# A minibinder for a Flavobacteriales nuclear transport factor 2 family protein

A phenylalanine, flanked by a second one in a greasy helical patch, marks the site on this target, a nuclear transport factor 2 family protein from Flavobacteriales. All structures and outcomes here are computed predictions, with no assay behind them.

Target sequence, possibly a single domain: MANNTLELFYTHLKNLDAEALIELYHPDALFEDPAFGRLKGERIKNMWRMLLDPTNNSQLSISYSNVICDGITGTASWEANYIFTVTGRKICNKITSTFELKDGLIIKHDDKFELYKWAKQALGLTGYLVGWTKFFQQNLQGKTHYKLDKFEEKLNG

Starting binder, 66 residues: NLKEIIRFLIIKIEKIAKRLEEMKEKKKNSDDDDDDDDDDEFLAKFEYVALLKALYIVLYLEKKAQ

Predicted structure:
């Protein structure tokens, strides 16, 4: 399990299989990326359930490469291609992931991508003018957390 | 030409400001959040700021052209 955890992670991600993917996280896991900020534990799992839910994604396609793991830490490169449903614009987002593992499970997961490049794709001219700002970054994180909160309410109700 | 752009931007800014005001009133009067309304508010905020920045740039250019 330990040395192939990240291979399984990206296999499940590519197959859009949230329930298999989330089992690879340690219960105390920490996650961070530019859009969601920091998430812990169950919220990470619900983020993946939301993002990979076929009713919530639009033409989502995943590719990945350079998955490297020594059983304690790991890295990978991956790409998400989809339609940003808010604007209908096409996104090609390129992400570099770093991981820490504990007992064969992901306990720390850091995704990095260029938020300004994402903003320009997602919003066009508006993204060119505002996508580099803290105002944009903070509002995007507010939006992602709002959507996640609504998704979790739906799961509990 | 720059004056026509300025007028266009002012009209667009006024329309988006009115939309934002209306969205705030709708949110106050409803307990239910609609995902489409939240998306619209998200976009309107950025469009408003982007239009203000564009207006500021064009006003600067018009001043330099005088």
């Amino acid at each position: 399990m330990a040395n192939n955890t990240l291979e399984l992670f990206y296999t499940h991600l590519k197959n859009l299989d949230a329930e298999a993917l989330i089992e690879l996280y340690h219960p105390d896991a920490l996650f961070e990326d530019p859009a969601f900020g920091r998430l812990k534990g169950e919220r990470i799992k619900n983020m993946w359930r939301m993002l990979l839910d076929p009713t919530n994604n639009s033409q989502l396609s995943i590719s990945y490469s350079n998955v490297i793991c020594d059983g304690i830490t790991g890295t990978a490169s991956w790409e998400a291609n989809y339609i940003f449903t808010v604007t209908g614009r096409k996104i090609c987002n390129k992400i570099t992931s770093t991981f820490e593992l504990k007992d064969g499970l992901i306990i720390k997961h850091d995704d990095k991508f260029e938020l300004y490049k994402w903003a320009k794709q997602a919003l066009g001219l508006t993204g060119y003018l505002v996508g580099w700002t803290k105002f944009f970054q903070q509002n995007l994180q507010g939006k992602t957390h709002y959507k996640l909160d609504k998704f979790e309410e739906k799961l509990n109700g | 030409n720059l004056k026509e752009i300025i007028r266009f931007l002012i009209i667009k800014i006024e329309k988006i400001a009115k939309r934002l005001e209306e969205m705030k009133e709708k949110k106050k009067n409803s307990d239910d959040d609609d995902d489409d309304d939240d998306d619209d508010e998200f976009l309107a905020k950025f469009e408003y700021v982007a239009l203000l920045k564009a207006l500021y740039i064009v006003l600067y250019l018009e001043k330099k052209a005088q």

That phenylalanine is the target's F135. The binder lays its second helix across the patch, with F46 and V49 against F135, while its D38 and D39 form salt bridges to nearby target lysines. Every mutation is in the binder, and each candidate is compared with the working design, the best so far.

## 1. L43F and E47L

In the binder's second helix, L43 rests on the target's loop residues V86 and T87, and E47 grazes T126. Together the mutations are expected to hurt badly, so both are dropped. No reliable bound arrangement emerges. A ring may crowd the loop, but the lost charge could also matter.

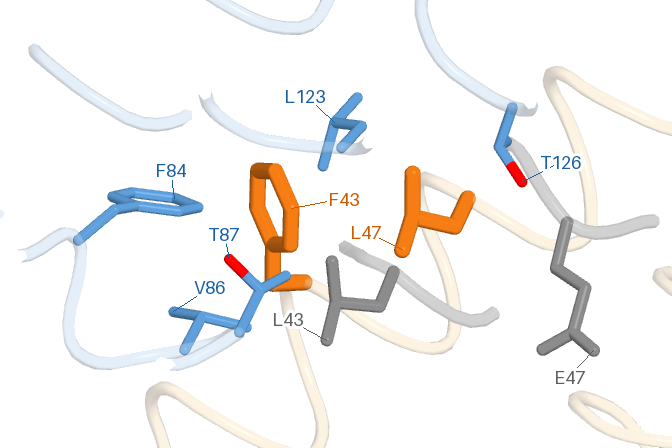
L43F and E47L near V86, T87 and T126, with old side chains gray, new ones orange and target residues blue. These views use one predicted model apiece and draw its polar contacts as dashes; only those that persist from model to model count as bonds in the text.

## 2. A50W

The binder's A50 sets its methyl group against the target's T126 and L129. With tryptophan, the modelled interaction gets far weaker, and alanine stays. The binder has no convincing placement, probably because the helices approach too closely here to admit an indole ring.

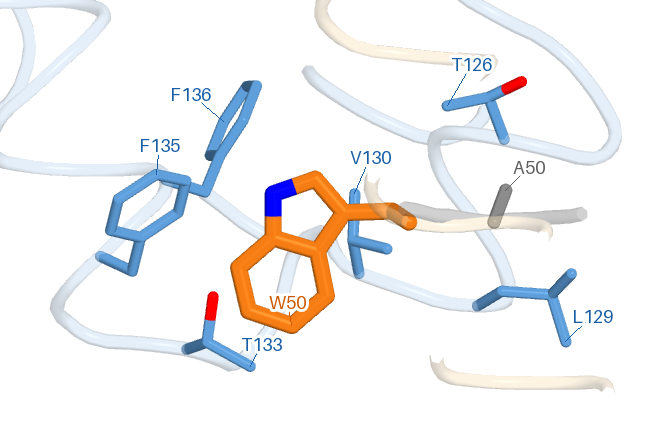
A50W beside the target's T126, L129 and V130.

## 3. F42Y and L43M

The binder's F42 lies against the target's L140 and K143, while L43 meets V86 and T87. This candidate ranks far lower and is discarded. Its docking is uncertain, leaving open whether the added hydroxyl or the more flexible methionine is responsible.

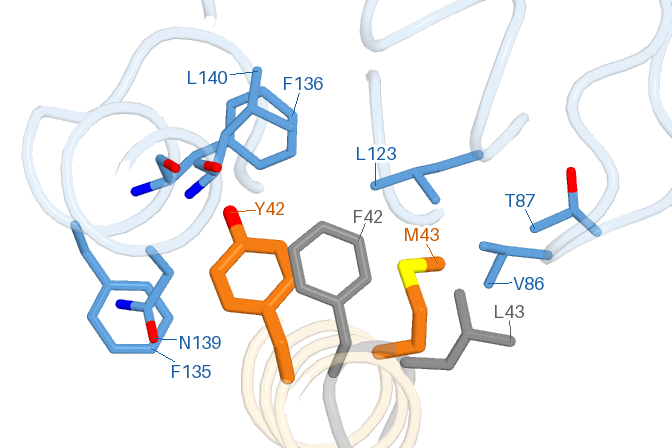
F42Y and L43M, overlaid on the earlier design's pose, near V86, T87 and L140.

## 4. K53I

Farther along the binder's second helix, K53 only brushes the target's L129, V130, W132 and T133. The mutation is expected to enhance affinity and enters the working design. I53 settles against L129, where a compact hydrocarbon plausibly suits the greasy surface better than a long, charged chain.

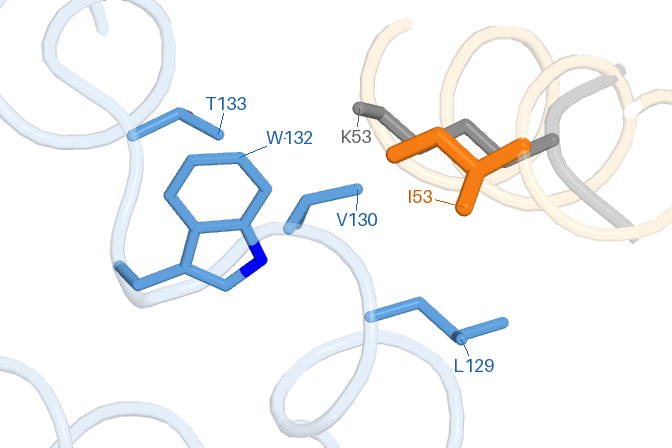
K53I with the target's L129, V130, W132 and T133.

## 5. I53L

This mutation replaces the binder's contact with target L129 by its isomer. The modelled interaction gets weaker, so isoleucine remains. L53 merely skims L129 and V130. The two side chains are similarly hydrophobic, which suggests that branching near the backbone gives the better fit.

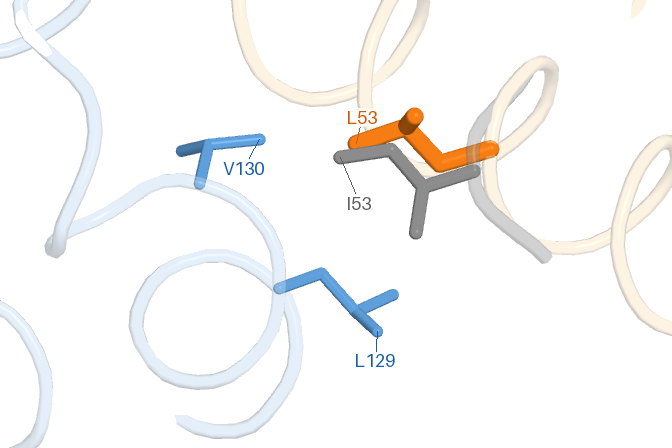
I53L next to the target's L129 and V130.

## 6. K45W

The binder's K45 donates a hydrogen bond to the target's N139. Tryptophan is expected to reduce affinity sharply and is rejected. W45 finds no lasting partner on the target, so it apparently gives up a polar contact for nothing, though that may not explain so large a drop.

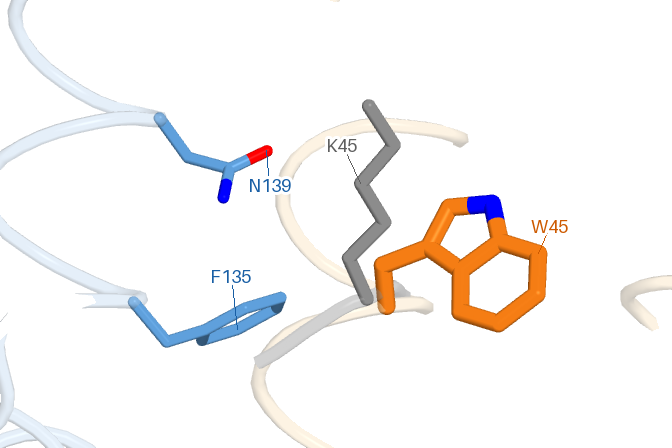
K45W near the target's F135 and N139.

## 7. F42L and F46N

The binder's F42 touches target L140 and K143, and F46 nestles among L123, V130, F135, F136 and N139. Replacing both is expected to hurt severely, and neither change is kept. The complex cannot be modelled with confidence. A small amide in a hydrophobic hollow is the likelier cause, but the two mutations are not separated.

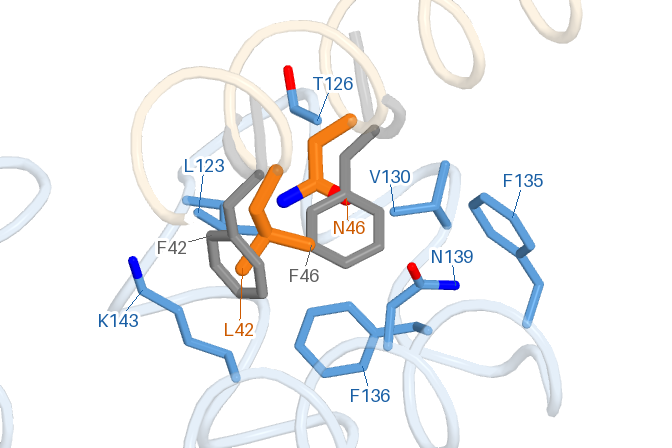
F42L and F46N, superimposed on the earlier design's pose, among L123, F135, F136 and K143.

## 8. L43I and A50R

The binder's L43 leans on the target's V86 and T87, and A50 on T126 and L129. The candidate falls far below the working design in rank and is set aside. It adopts no dependable position. Arginine could crowd the spot as tryptophan seems to, although L43I may contribute.

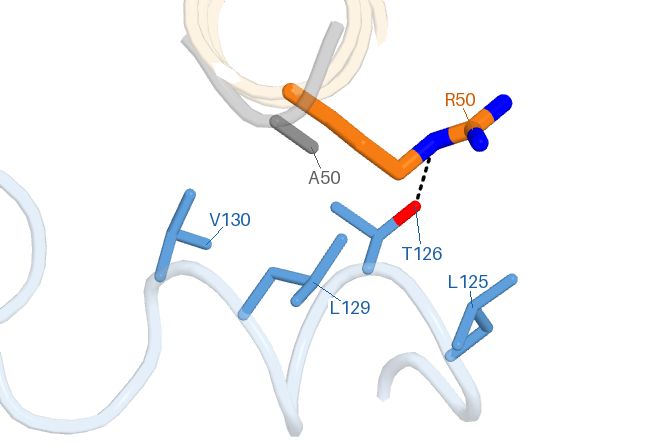
A50R near the target's L125, T126, L129 and V130.

## 9. K45Y and A50N

These mutations alter the binder's hydrogen bond to target N139 and its methyl contact with T126 and L129. The modelled interaction becomes much weaker, and the working design stands. No clear binding mode appears. Both positions have already resisted a larger replacement, so either could account for this.

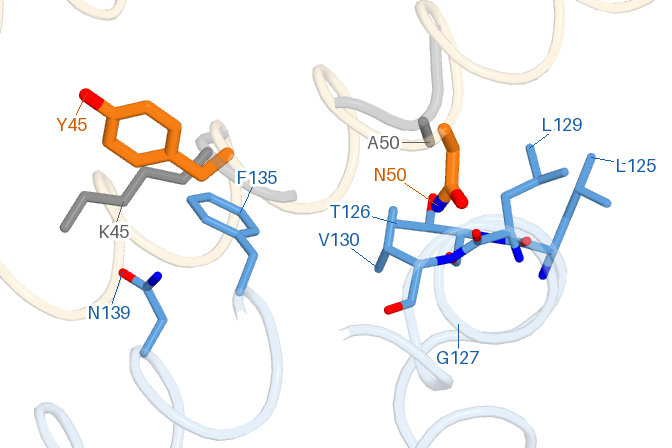
K45Y and A50N, placed on the earlier design's pose, near T126, L129, F135 and N139.

## 10. V49G and A50L

The binder's V49 covers the target's V130 and F135, next to where A50 meets T126 and L129. A large reduction in affinity is expected, so the pair is dropped. The binder's placement is unresolved. Glycine may strip away packing and loosen the helix, while leucine may be too large for position 50.

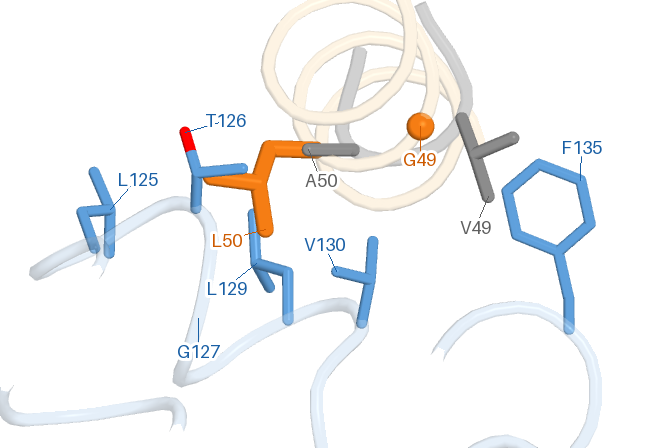
V49G and A50L, laid over the earlier design's pose, near T126, L129, V130 and F135.

## 11. I53E

An acid replaces the binder's isoleucine against target L129. This ranks lower, and I53 is retained. E53 still lies against L129, so contact alone does not explain the result. A carboxylate beside hydrocarbon probably sheds water without gaining a polar partner.

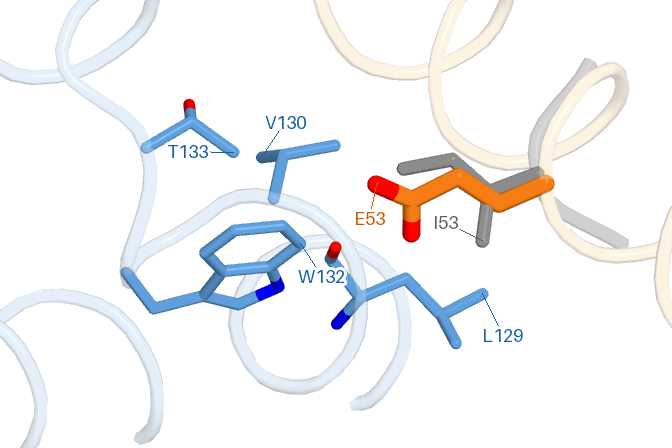
I53E with the target's L129, V130, W132 and T133.

## 12. F42W and F46M

The binder's F42 meets target L140 and K143, and F46 sits among L123, V130, F135, F136 and N139. The pair is expected to help, and both mutations join I53 in the working design.

W42 keeps the old contacts, reaches F84, L123 and F136, and hydrogen-bonds to the backbone of N139. M46 retains the phenylalanine's partners except V130, and the binder's K45 now rests on F135. Flexible methionine may fit the hollow while leaving room for the larger ring, but neither mutation can be credited alone.

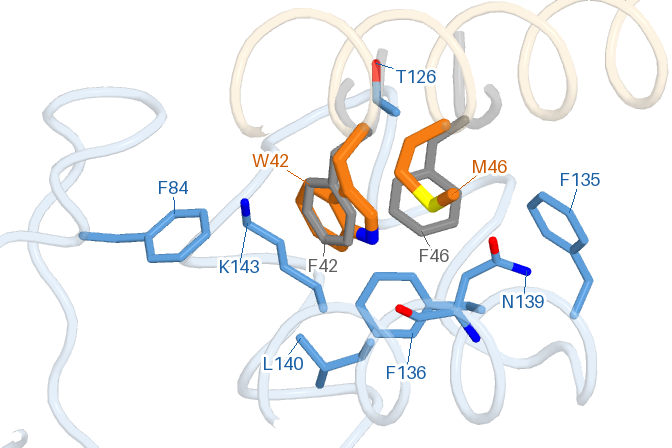
F42W and F46M among the target's F84, F135, F136, N139, L140 and K143.

## 13. N29A and D33Q

N29, in the binder's first helix, has no stable target contact, whereas D33, in the following loop, hydrogen-bonds to target Y146. The ranking is essentially unchanged, and the candidate is not adopted. A29 makes no lasting contact either, Q33 only grazes Y146, and the binder's L43 slips off V86. The hydrogen bond appears to contribute little.

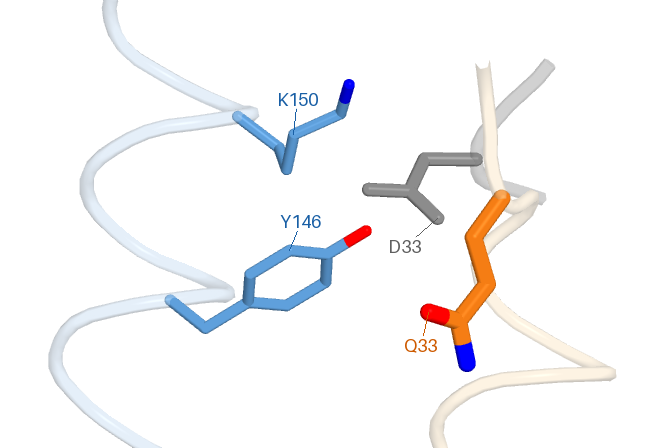
D33Q beside the target's Y146 and K150.

## 14. L43Q and A50W

In the binder, L43 contacts the target's V86 and T87, and A50 faces T126 and L129. These mutations are expected to hurt greatly and are discarded. No trustworthy complex is predicted. A50W alone had a similar effect earlier, so this says little about glutamine at 43.

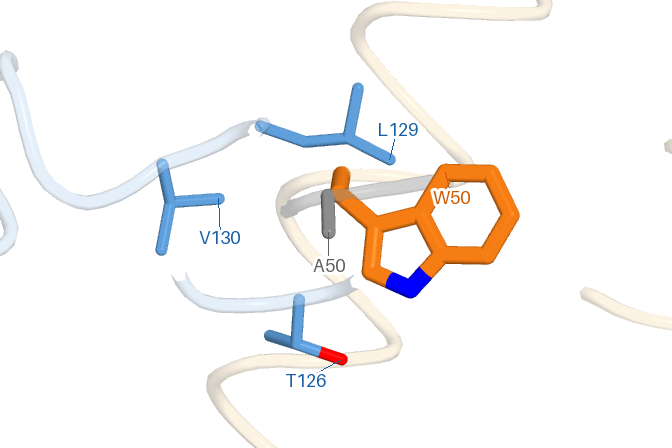
A50W against the target's T126, L129 and V130.

## 15. A50P

Proline takes the place of the binder's alanine against target T126 and L129. The candidate ranks much lower, leaving alanine in place. P50 touches V130 instead, V49 loses V130, and L43 loses V86. The binder's D38 exchanges its K143 salt bridge for a hydrogen bond to Y146. Such scattered changes suggest that proline, lacking a backbone NH, distorts the helix.

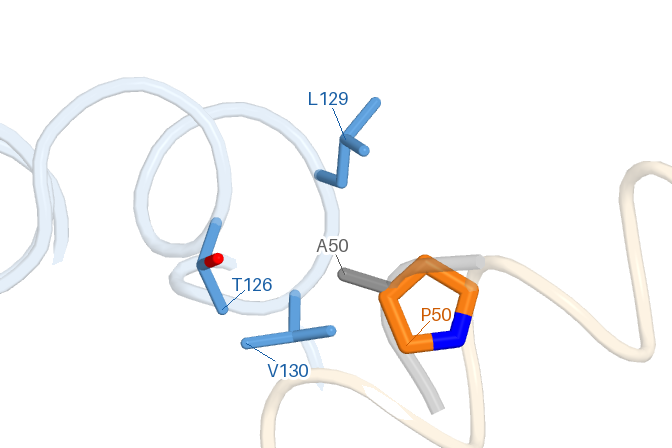
A50P near the target's T126, L129 and V130.

## 16. D36E and W42F

The binder's D36 has no persistent target partner, while W42 touches F84, L123, F136, L140 and K143 and bonds to the N139 backbone. Expected affinity stays about level, so the working design holds.

E36 also lacks a partner. F42 lies against N139, L140 and K143 without the hydrogen bond, M46 gains V130, and K45 leaves F135. Tryptophan's extra contacts thus seem dispensable, hinting that M46 matters in the earlier gain, though D36E blurs the comparison.

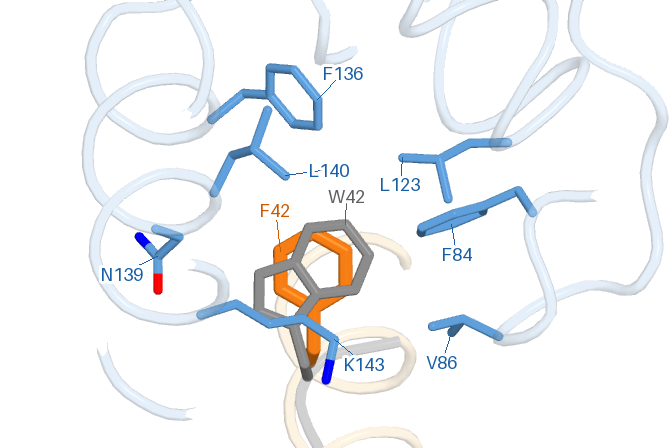
W42F among the target's F84, F136, N139, L140 and K143.

## 17. K18A and D38H

K18, in the binder's first helix, makes no regular target contact, and D38 pairs with target K143 while touching Y146. The modelled interaction is about as strong as before, and neither mutation is carried forward. A18 remains uninvolved, while H38 lies against K143 and Y146. That packing may offset the lost salt bridge, or the bridge may matter little.

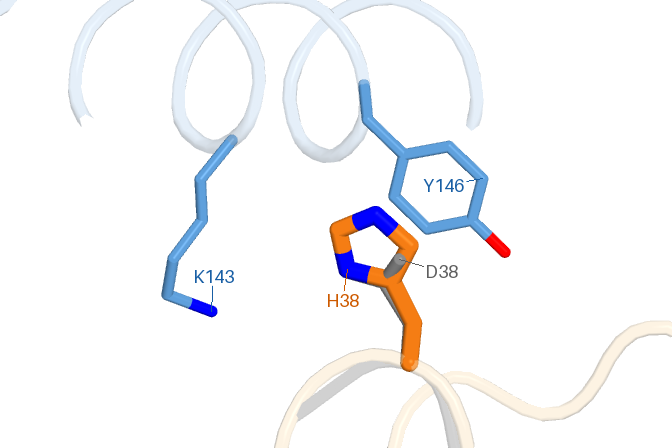
D38H beside the target's K143 and Y146.

## What the target wants

The best design carries K53I, F42W and F46M. It ranks far higher than the start, and its interface is predicted with confidence.

Final sequence: NLKEIIRFLIIKIEKIAKRLEEMKEKKKNSDDDDDDDDDDEWLAKMEYVALLIALYIVLYLEKKAQ

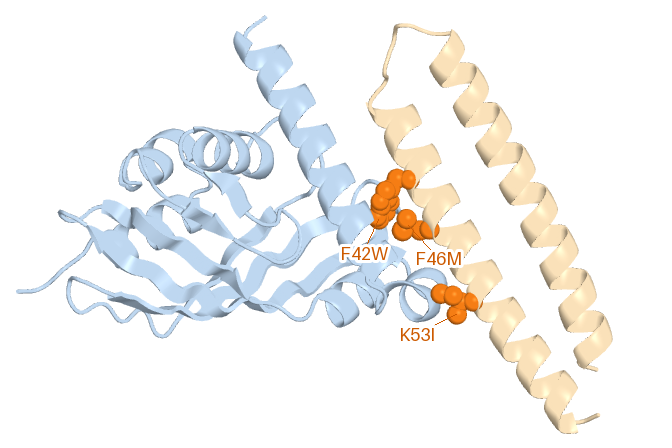
The final complex, with the target pale blue, the binder pale orange and side chains that differ from the start as orange spheres.

The predictions favor a mostly hydrophobic face on the binder's second helix. Position 42 suits tryptophan or phenylalanine against the target's L140 and K143. Position 46 needs a sizeable nonpolar side chain among L123, F135 and F136, with methionine in the best design. At 53, isoleucine against L129 is preferred to lysine, leucine or glutamate.

The models also favor keeping the binder's A50 small and its helix unbroken, and retaining K45 near the target's F135 and N139. L43 and V49 are best left alone, though they are only changed alongside other mutations. At the edge, the binder's D33 and D38 appear replaceable, while D39, which pairs with target K143 and K147, is untested. The clearest things to avoid are bulk or proline at 50 and tryptophan at 45.